Q: What is the starting design, and how does it sit on its target?

A: The target is a peptidyl carrier protein from Pseudomonadota, and the binder is an 89-residue helical minibinder. All structures and binding outcomes here are computed, not measured.

Target: MLGNKLLAYIAENYLGGECQQFALDTPLLELNIIDSSALFDLVDLLRREAGVTVPLKAVVPTNFKSVQHMLDLVERLQSESRPALAQAAGVA

Starting binder: SAEERELYDTVLSLPDNFLRHSKRAVAEYRRAGKSDAETRAAVERIDRRFESYGEMMREQAGDDPDLRALVDEYVRALAAYRAEMRAEL

Co-folded model of the target and the binder:
Amino acid sequence: MLGNKLLAYIAENYLGGECQQFALDTPLLELNIIDSSALFDLVDLLRREAGVTVPLKAVVPTNFKSVQHMLDLVERLQSESRPALAQAAGVA
Amino acid sequence: SAEERELYDTVLSLPDNFLRHSKRAVAEYRRAGKSDAETRAAVERIDRRFESYGEMMREQAGDDPDLRALVDEYVRALAAYRAEMRAEL
Repeated sequence: MLGNKLLAYIAENYLGGECQQFALDTPLLELNIIDSSALFDLVDLLRREAGVTVPLKAVVPTNFKSVQHMLDLVERLQSESRPALAQAAGVA
Repeated sequence: SAEERELYDTVLSLPDNFLRHSKRAVAEYRRAGKSDAETRAAVERIDRRFESYGEMMREQAGDDPDLRALVDEYVRALAAYRAEMRAEL
């Protein structure tokens, strides 16, 4: 799952490999686990692992406060790439 | 606007992060007894990361004049810190 890949990446690159000490809702920026340069590294990861291109205007702390925020961003971007009818009801 | 300010703050904090990460790497390598060449290579890896951020931002800015101006400001600020690191090494 994408969430587990994000947790593992962050644990490995910013916490010395101990992902058990944080969760999807851990406030990564507030706790200084990541900084603004990490946002751009994570954008590259999202492109590779989820196939989404995060627009520059969305590369901001609000979207990267936690892994859950990043998952919500990805869902929003993927939803914008799909027809609204297919999304709304699973019909058609 | 608040959204523009958040984006500006994010992008323009990157040159400070480059300097901070580079100085940390130099201090760590020197404490570990690494050669000058190894220390310069570590800073060069950080430099390439921040160069790639600029390339990504330029590509995504397209022809939006406000975004292009922001990326230009980033490139100028990064260049100043690159010169500072070059003088330290």

The binder's first helix runs along target Asp35, Ser36, Phe40, Leu56 and Val60. Its second helix covers target Ser37, Phe40 and Asp41, while a loop and the third helix reach target Lys57. Every edit is to the binder, and each design is compared with the incumbent, the best so far.

Q: My budget only covers improvements. Does Leu7→Pro + Arg49→Trp + Leu67→Arg qualify?

A: It doesn't; predicted binding falls sharply, and no reliable pose emerges. Proline may disrupt the first helix where Leu7 meets target Leu56, Lys57 and Val60. Tryptophan cannot keep Arg49's salt bridge to target Asp41, and Arg67 puts positive charge where leucine touches target Lys57.

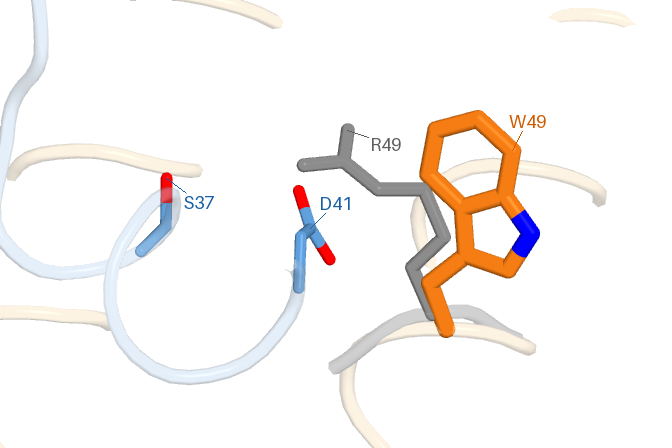
Arg49→Trp, laid onto the earlier pose, by target Ser37 and Asp41, with the old side chain gray, the new orange and the target blue. In every panel, a dashed line is a polar contact in that particular model; some don't hold up in repeat predictions, and the text doesn't count them.

Q: Would Tyr8→Arg + Asp16→Ala tighten or loosen the grip?

A: Tighten it, by prediction, and this becomes the incumbent. Neither first-helix position steadily touches the target before or after, so contacts don't explain the gain. Alanine may help by favoring the helix.

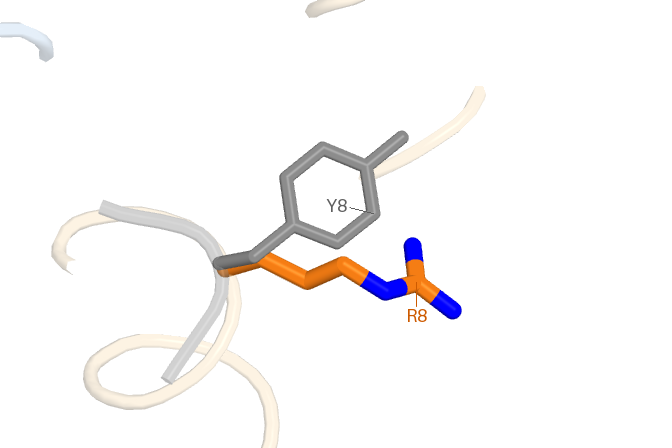
Tyr8→Arg, with no target residue close enough to draw.

Q: Does Leu7→His + Leu14→Gln + Met56→Glu sacrifice binding strength?

A: Yes, a great deal of predicted strength, leaving the placement uncertain. All three edits make nonpolar contacts polar. Leu14 and Met56 both lie against target Phe40, so that ring probably loses its greasy cover.

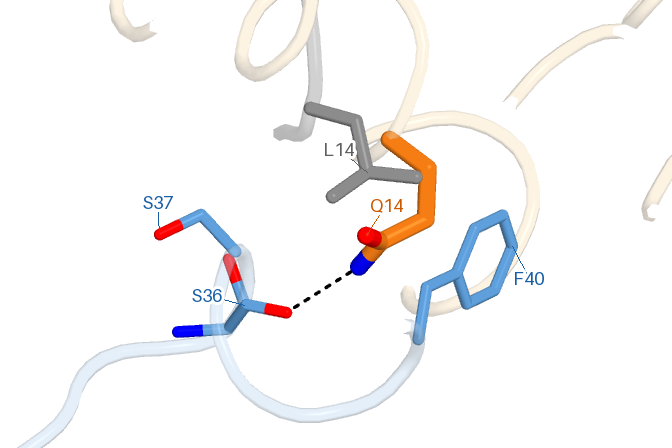
Leu14→Gln by target Ser36, Ser37 and Phe40.

Q: Does Leu7→Tyr + Thr10→Leu + Arg20→Glu raise, lower or preserve binding?

A: It lowers predicted binding greatly. Leu10 settles against target Ser36, Leu39, Phe40 and Val59, which threonine only grazes. But Tyr7 keeps only target Leu56, and Glu20 loses the salt bridge to target Asp35, which it may repel.

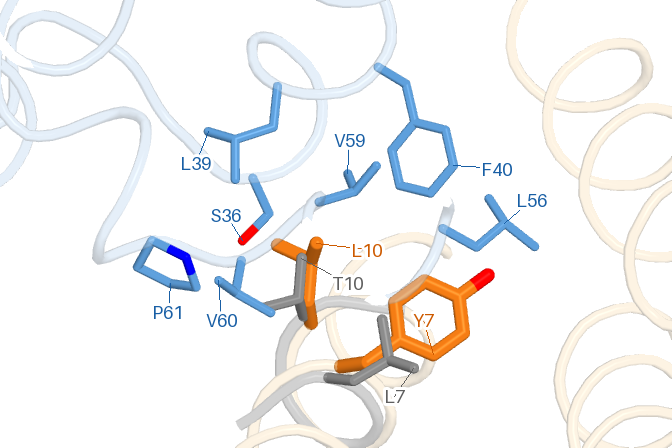
Thr10→Leu and Leu7→Tyr by target Leu39, Phe40, Leu56 and Val60.

Q: Does Glu6→Leu + Ser13→Asp + Phe50→Leu earn a place in the budget?

A: It doesn't; computed binding drops steeply. Leu6 still touches target Val60 and Pro61 but cannot hydrogen-bond to target Thr62. Asp13 and Leu50 lose target Ser36 and Ser37, respectively. Binder Arg20 and His21 also release target Asp35, perhaps because Asp13 brings negative charge nearby.

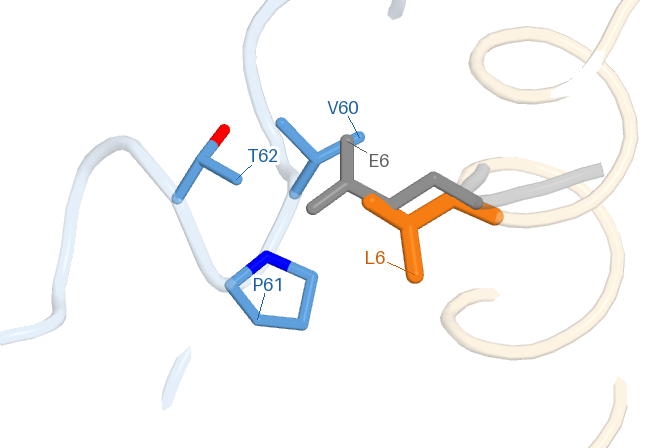
Glu6→Leu by target Val60, Pro61 and Thr62.

Q: Is the grip tighter or looser with Leu7→Lys + Tyr53→Val + Met57→Phe?

A: Much looser in the model, with no dependable pose. Valine lacks the reach and hydroxyl that let Tyr53, on the second helix, span target Ser37, Phe40 and Asp41. Lys7 brings charge toward target Lys57, and Phe57 replaces a flexible chain against target Phe40 and Leu56 with a rigid ring.

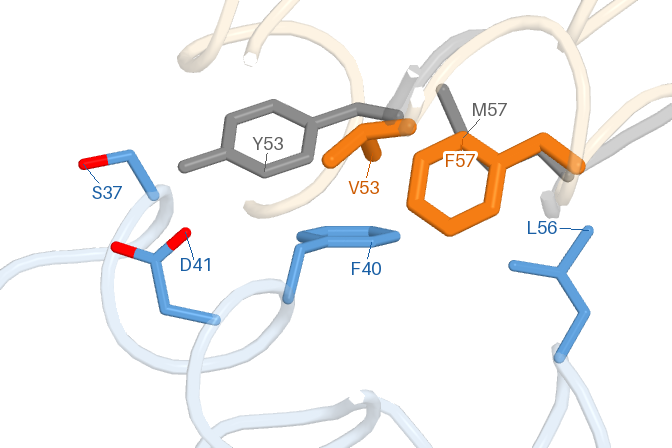
Tyr53→Val and Met57→Phe, laid onto the earlier pose, by target Ser37, Phe40, Asp41 and Leu56.

Q: Does Arg8→Tyr + Phe50→Tyr cost strength?

A: Yes, predicted strength declines. Tyr50 adds a hydrogen bond to target Ser37, but neighboring binder Tyr53 stops resting against that serine. Position 8 stays clear of the target, although its edit undoes part of the earlier winning pair, so either change could be responsible.

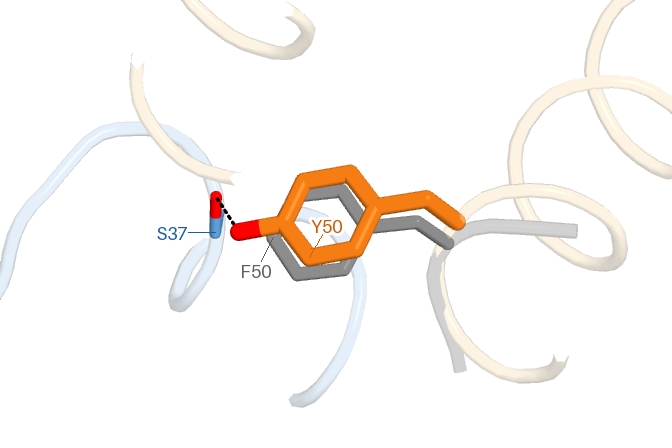
Phe50→Tyr by target Ser37.

Q: Which way does Val11→Leu + Met56→Arg move binding?

A: Far down, as predicted. Leu11 reaches target Phe40 and Leu56, where valine only brushes the ring, and Arg56 keeps Phe40 while gaining a salt bridge to target Asp44. Yet binder Leu7 loses target Leu56 and binder Tyr53 fits less closely against target Asp41, suggesting that the larger side chains displace existing contacts.

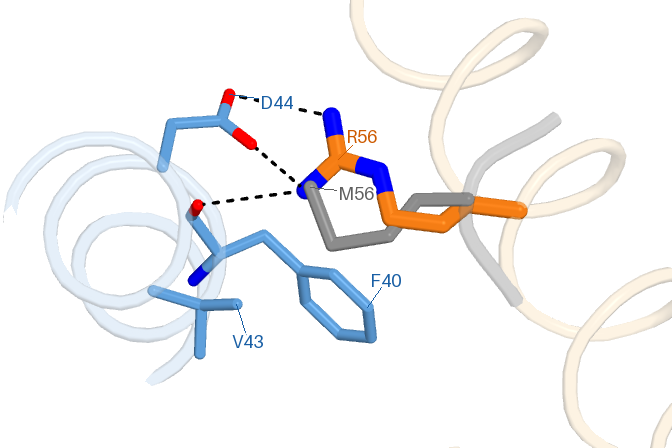
Met56→Arg by target Phe40, Val43 and Asp44.

Q: Does Glu3→Gln + Asn17→Ile + Glu51→Asp qualify for the budget?

A: It qualifies; predicted binding rises, making this the incumbent. On the first helix, Ile17 trades asparagine's hydrogen bond to target Ser36 for a close fit against target Asp35 and Ser36. Covering that surface may be worth more than the bond. Positions 3 and 51 make no steady contact, but may share the credit.

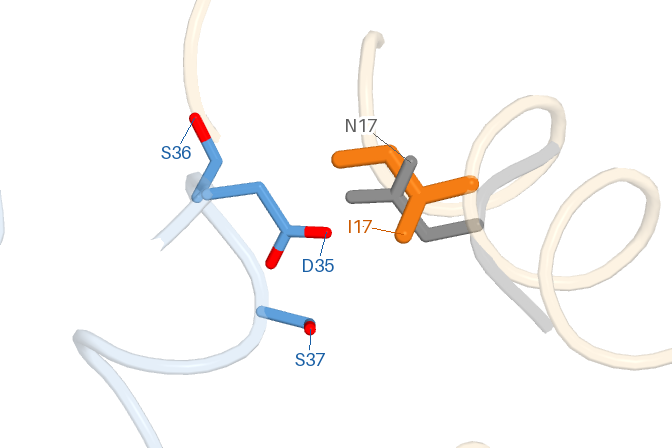
Asn17→Ile by target Asp35, Ser36 and Ser37.

Q: Would Ile17→Tyr + His21→Gln tighten or loosen the hold?

A: Loosen it considerably, the prediction says. Tyr17 touches the same target residues as isoleucine, while Gln21 loses histidine's hydrogen bond to target Asp35 and only skims target Ser37. The lost bond and the bulkier ring are both plausible causes.

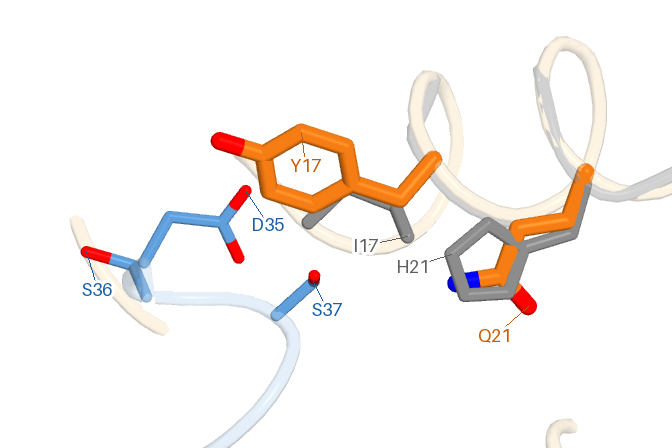
Ile17→Tyr and His21→Gln by target Asp35, Ser36 and Ser37, with the old binder laid onto the new pose.

Q: Is strength sacrificed with Glu6→Met + Tyr53→Trp + Leu67→Phe?

A: Yes, heavily, in the model. Trp53 covers the same patch as tyrosine without its hydrogen bonds to target Ser37 and Asp41, and Met6 likewise forms none to target Thr62. Phe67, on the third helix, loses target Leu56 and Lys57, and binder Asp64's salt bridge to that lysine breaks.

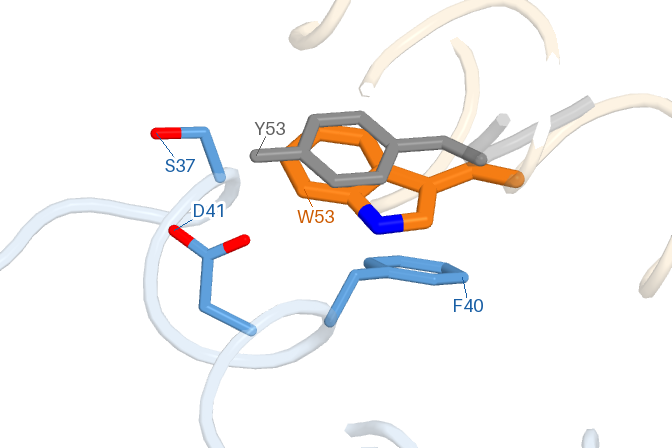
Tyr53→Trp by target Ser37, Phe40 and Asp41.

Q: Does Leu14→Val + Met56→Gln raise, lower or preserve binding?

A: It roughly preserves predicted binding, so the incumbent stays. The smaller Val14 still meets target Ser36, Ser37 and Phe40. Gln56 lies against target Phe40 and Val43 and bonds to the Phe40 backbone, perhaps offsetting binder Gln60's lost hydrogen bonds to the backbone of target Val54 and Leu56.

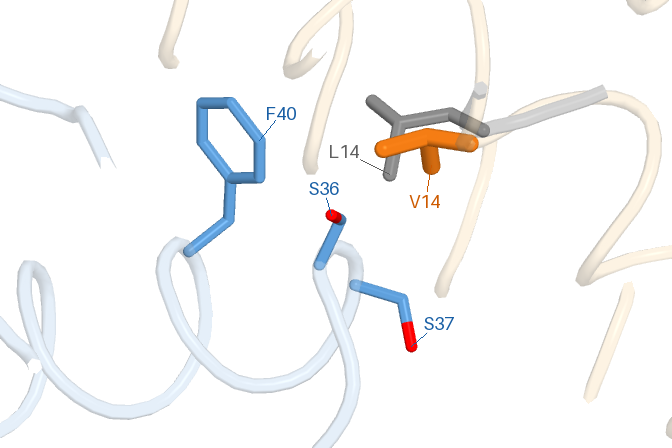
Leu14→Val by target Ser36, Ser37 and Phe40.

Q: Is Val11→Phe + Ile17→Arg + Phe50→Thr worth the budget?

A: It isn't; expected binding plunges, and the pose is unresolved. Phe11 may crowd target Phe40, Arg17 replaces a compact nonpolar contact with a long charged chain, and Thr50 may be too short to reach target Ser37.

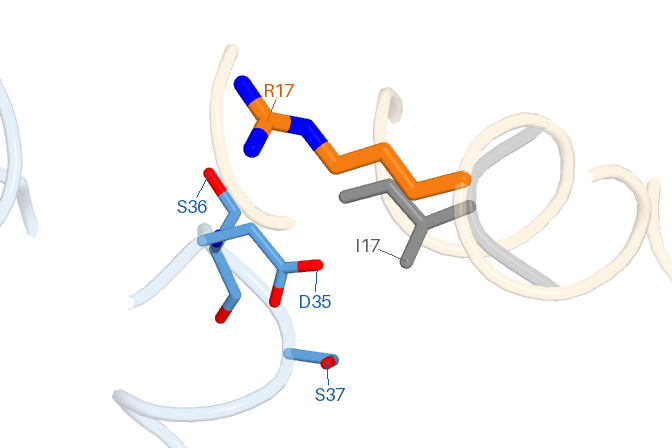
Ile17→Arg, laid onto the earlier pose, by target Asp35, Ser36 and Ser37.

Q: Does Leu7→Arg + Phe50→Tyr tighten or loosen the grip?

A: It loosens the modelled grip a great deal. Arg7 keeps leucine's partners and bonds to the backbone of target Lys57, but adjacent binder Glu6 loses target Val60 and Thr62. Tyr50 now only grazes target Ser37. Charge may suit position 7 poorly, though Tyr50 also appears in an earlier setback.

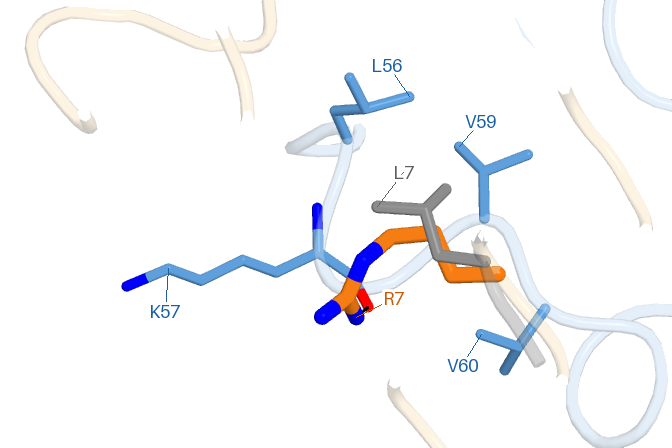
Leu7→Arg by target Leu56, Lys57, Val59 and Val60.

Q: Does Leu7→Ile + Ser13→Gly give up strength?

A: Yes, predicted strength falls. Ile7 keeps target Lys57 and Val60 but misses target Leu56, suggesting that shape matters as well as greasiness. Gly13 forfeits the hydrogen bond to target Ser36 and may weaken the helix.

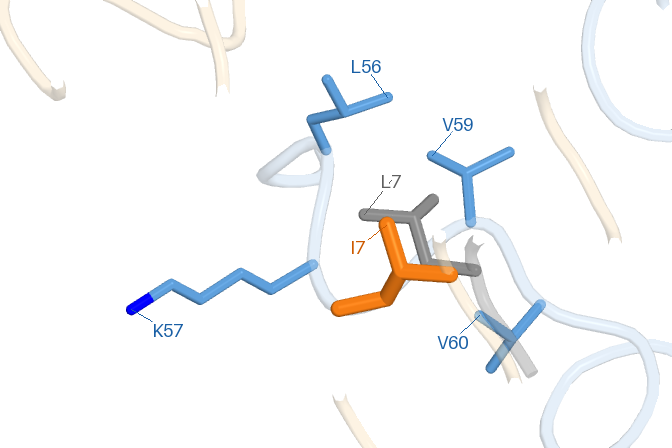
Leu7→Ile by target Leu56, Lys57, Val59 and Val60.

Q: What does Glu6→Gln + Ile17→Arg + Tyr53→Phe do to binding?

A: It lowers computed binding drastically, with no trustworthy pose. Phe53 lacks the hydroxyl for bonding to target Asp41, and Gln6 removes a charge beside target Thr62. Arg17 might seem a natural partner for target Asp35, but neither design containing it docks convincingly.

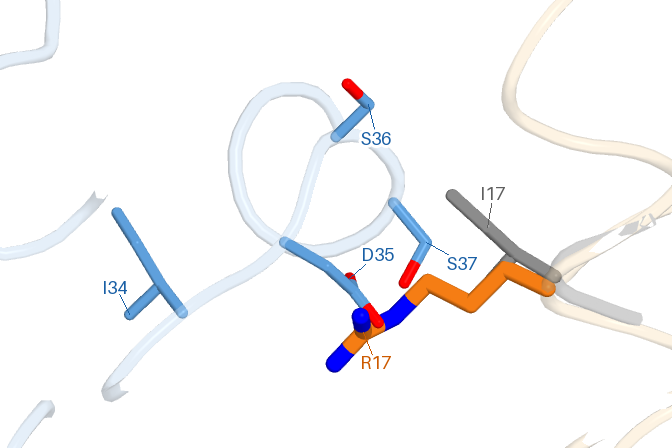
Ile17→Arg, laid onto the earlier pose, by target Ile34, Asp35, Ser36 and Ser37.

Q: Does Val11→Ile + Leu14→Phe + Ile17→Gly make the budget?

A: It doesn't; predicted binding is far weaker. Ile11 gains firmer contact with target Phe40 and Phe14 extends to target Leu39, but Gly17 uncovers target Asp35 and Ser36. Binder Leu7 and Tyr53 lose target Leu56 and Ser37, respectively, so the added bulk may shift the fit.

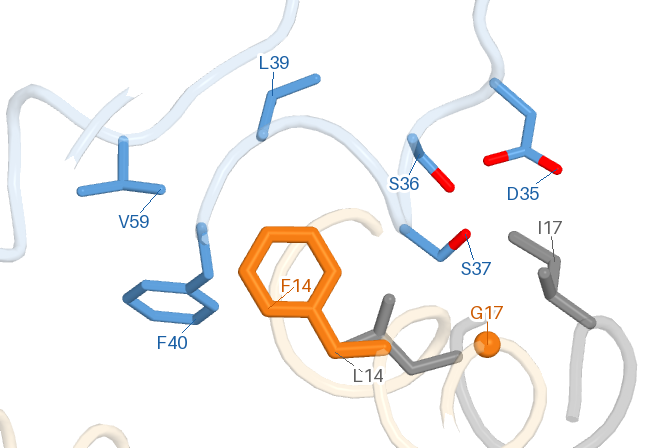
Leu14→Phe and Ile17→Gly by target Asp35, Ser36, Leu39 and Phe40.

Q: Would Glu6→Val + Leu14→Phe + Tyr53→His tighten or loosen the hold?

A: Loosen it greatly, by prediction. His53 keeps target Phe40 and a hydrogen bond to target Asp41 but loses target Ser37. Val6 retains only target Val60. Phe14 keeps leucine's partners, yet may push binder Ile17 away from target Ser36, a contact that disappears.

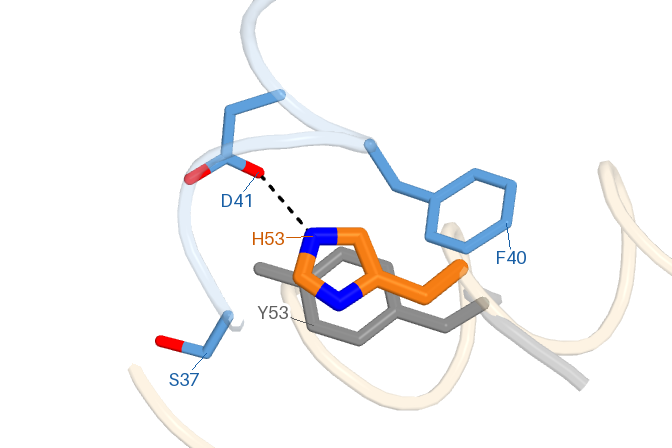
Tyr53→His by target Ser37, Phe40 and Asp41.

Q: Does Glu6→Asp + Thr39→Val + Met56→Phe sacrifice strength?

A: No, predicted strength improves, and this becomes the incumbent. On the second helix, Phe56 covers target Val43 as well as Phe40, plausibly a better match for that nonpolar patch. Asp6 keeps only target Val60, so the bonds to target Thr62 appear dispensable. Binder position 39 makes no steady contact, and no edit's contribution is isolated.

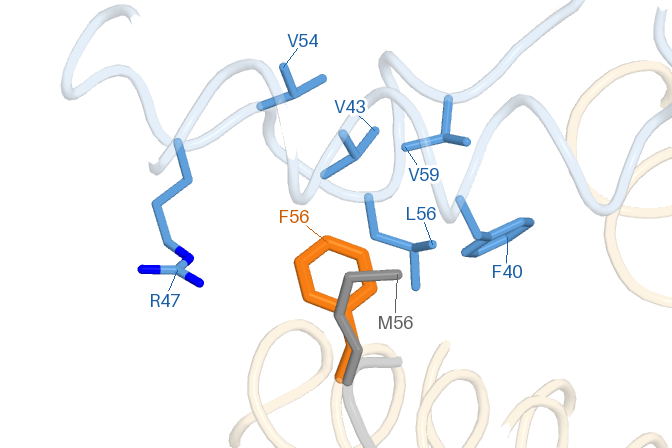
Met56→Phe by target Phe40, Val43, Val54 and Leu56.

Q: Which design is best overall?

A: That last one, with a confident modelled interface and far better predicted binding than the start. It carries Glu3→Gln + Glu6→Asp + Tyr8→Arg + Asp16→Ala + Asn17→Ile + Thr39→Val + Glu51→Asp + Met56→Phe. Its Gln3 now hydrogen-bonds to the backbone of target Lys57.

Final binder: SAQERDLRDTVLSLPAIFLRHSKRAVAEYRRAGKSDAEVRAAVERIDRRFDSYGEFMREQAGDDPDLRALVDEYVRALAAYRAEMRAEL

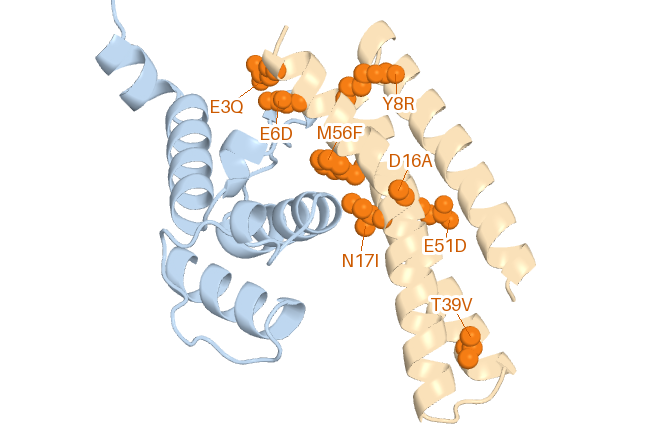
The final complex, with the target pale blue, the binder pale orange and the changed side chains as orange spheres.

Q: What does this target want from a binder?

A: The predictions favor nonpolar cover over target Phe40, Val43 and Leu56, supplied by binder Leu7, Leu14, Phe56 and Met57. Binder Tyr53 provides both a ring against target Phe40 and a hydroxyl for target Asp41, while Ile17 and Phe50 cover the stretch from target Asp35 to Ser37.

Around that core, they favor complementary polar partners: binder Arg20 and His21 for target Asp35, Ser13 for target Ser36, Arg49 for target Asp41, and Asp64, beside Leu67, for target Lys57.

Since edits always come in groups, the cautions are inferences. The predictions argue against replacing binder Leu7 or Tyr53, enlarging positions 11 and 14, placing charge at 17 or 56, and adding acids near target Asp35. They favor new contacts that leave the core fit intact.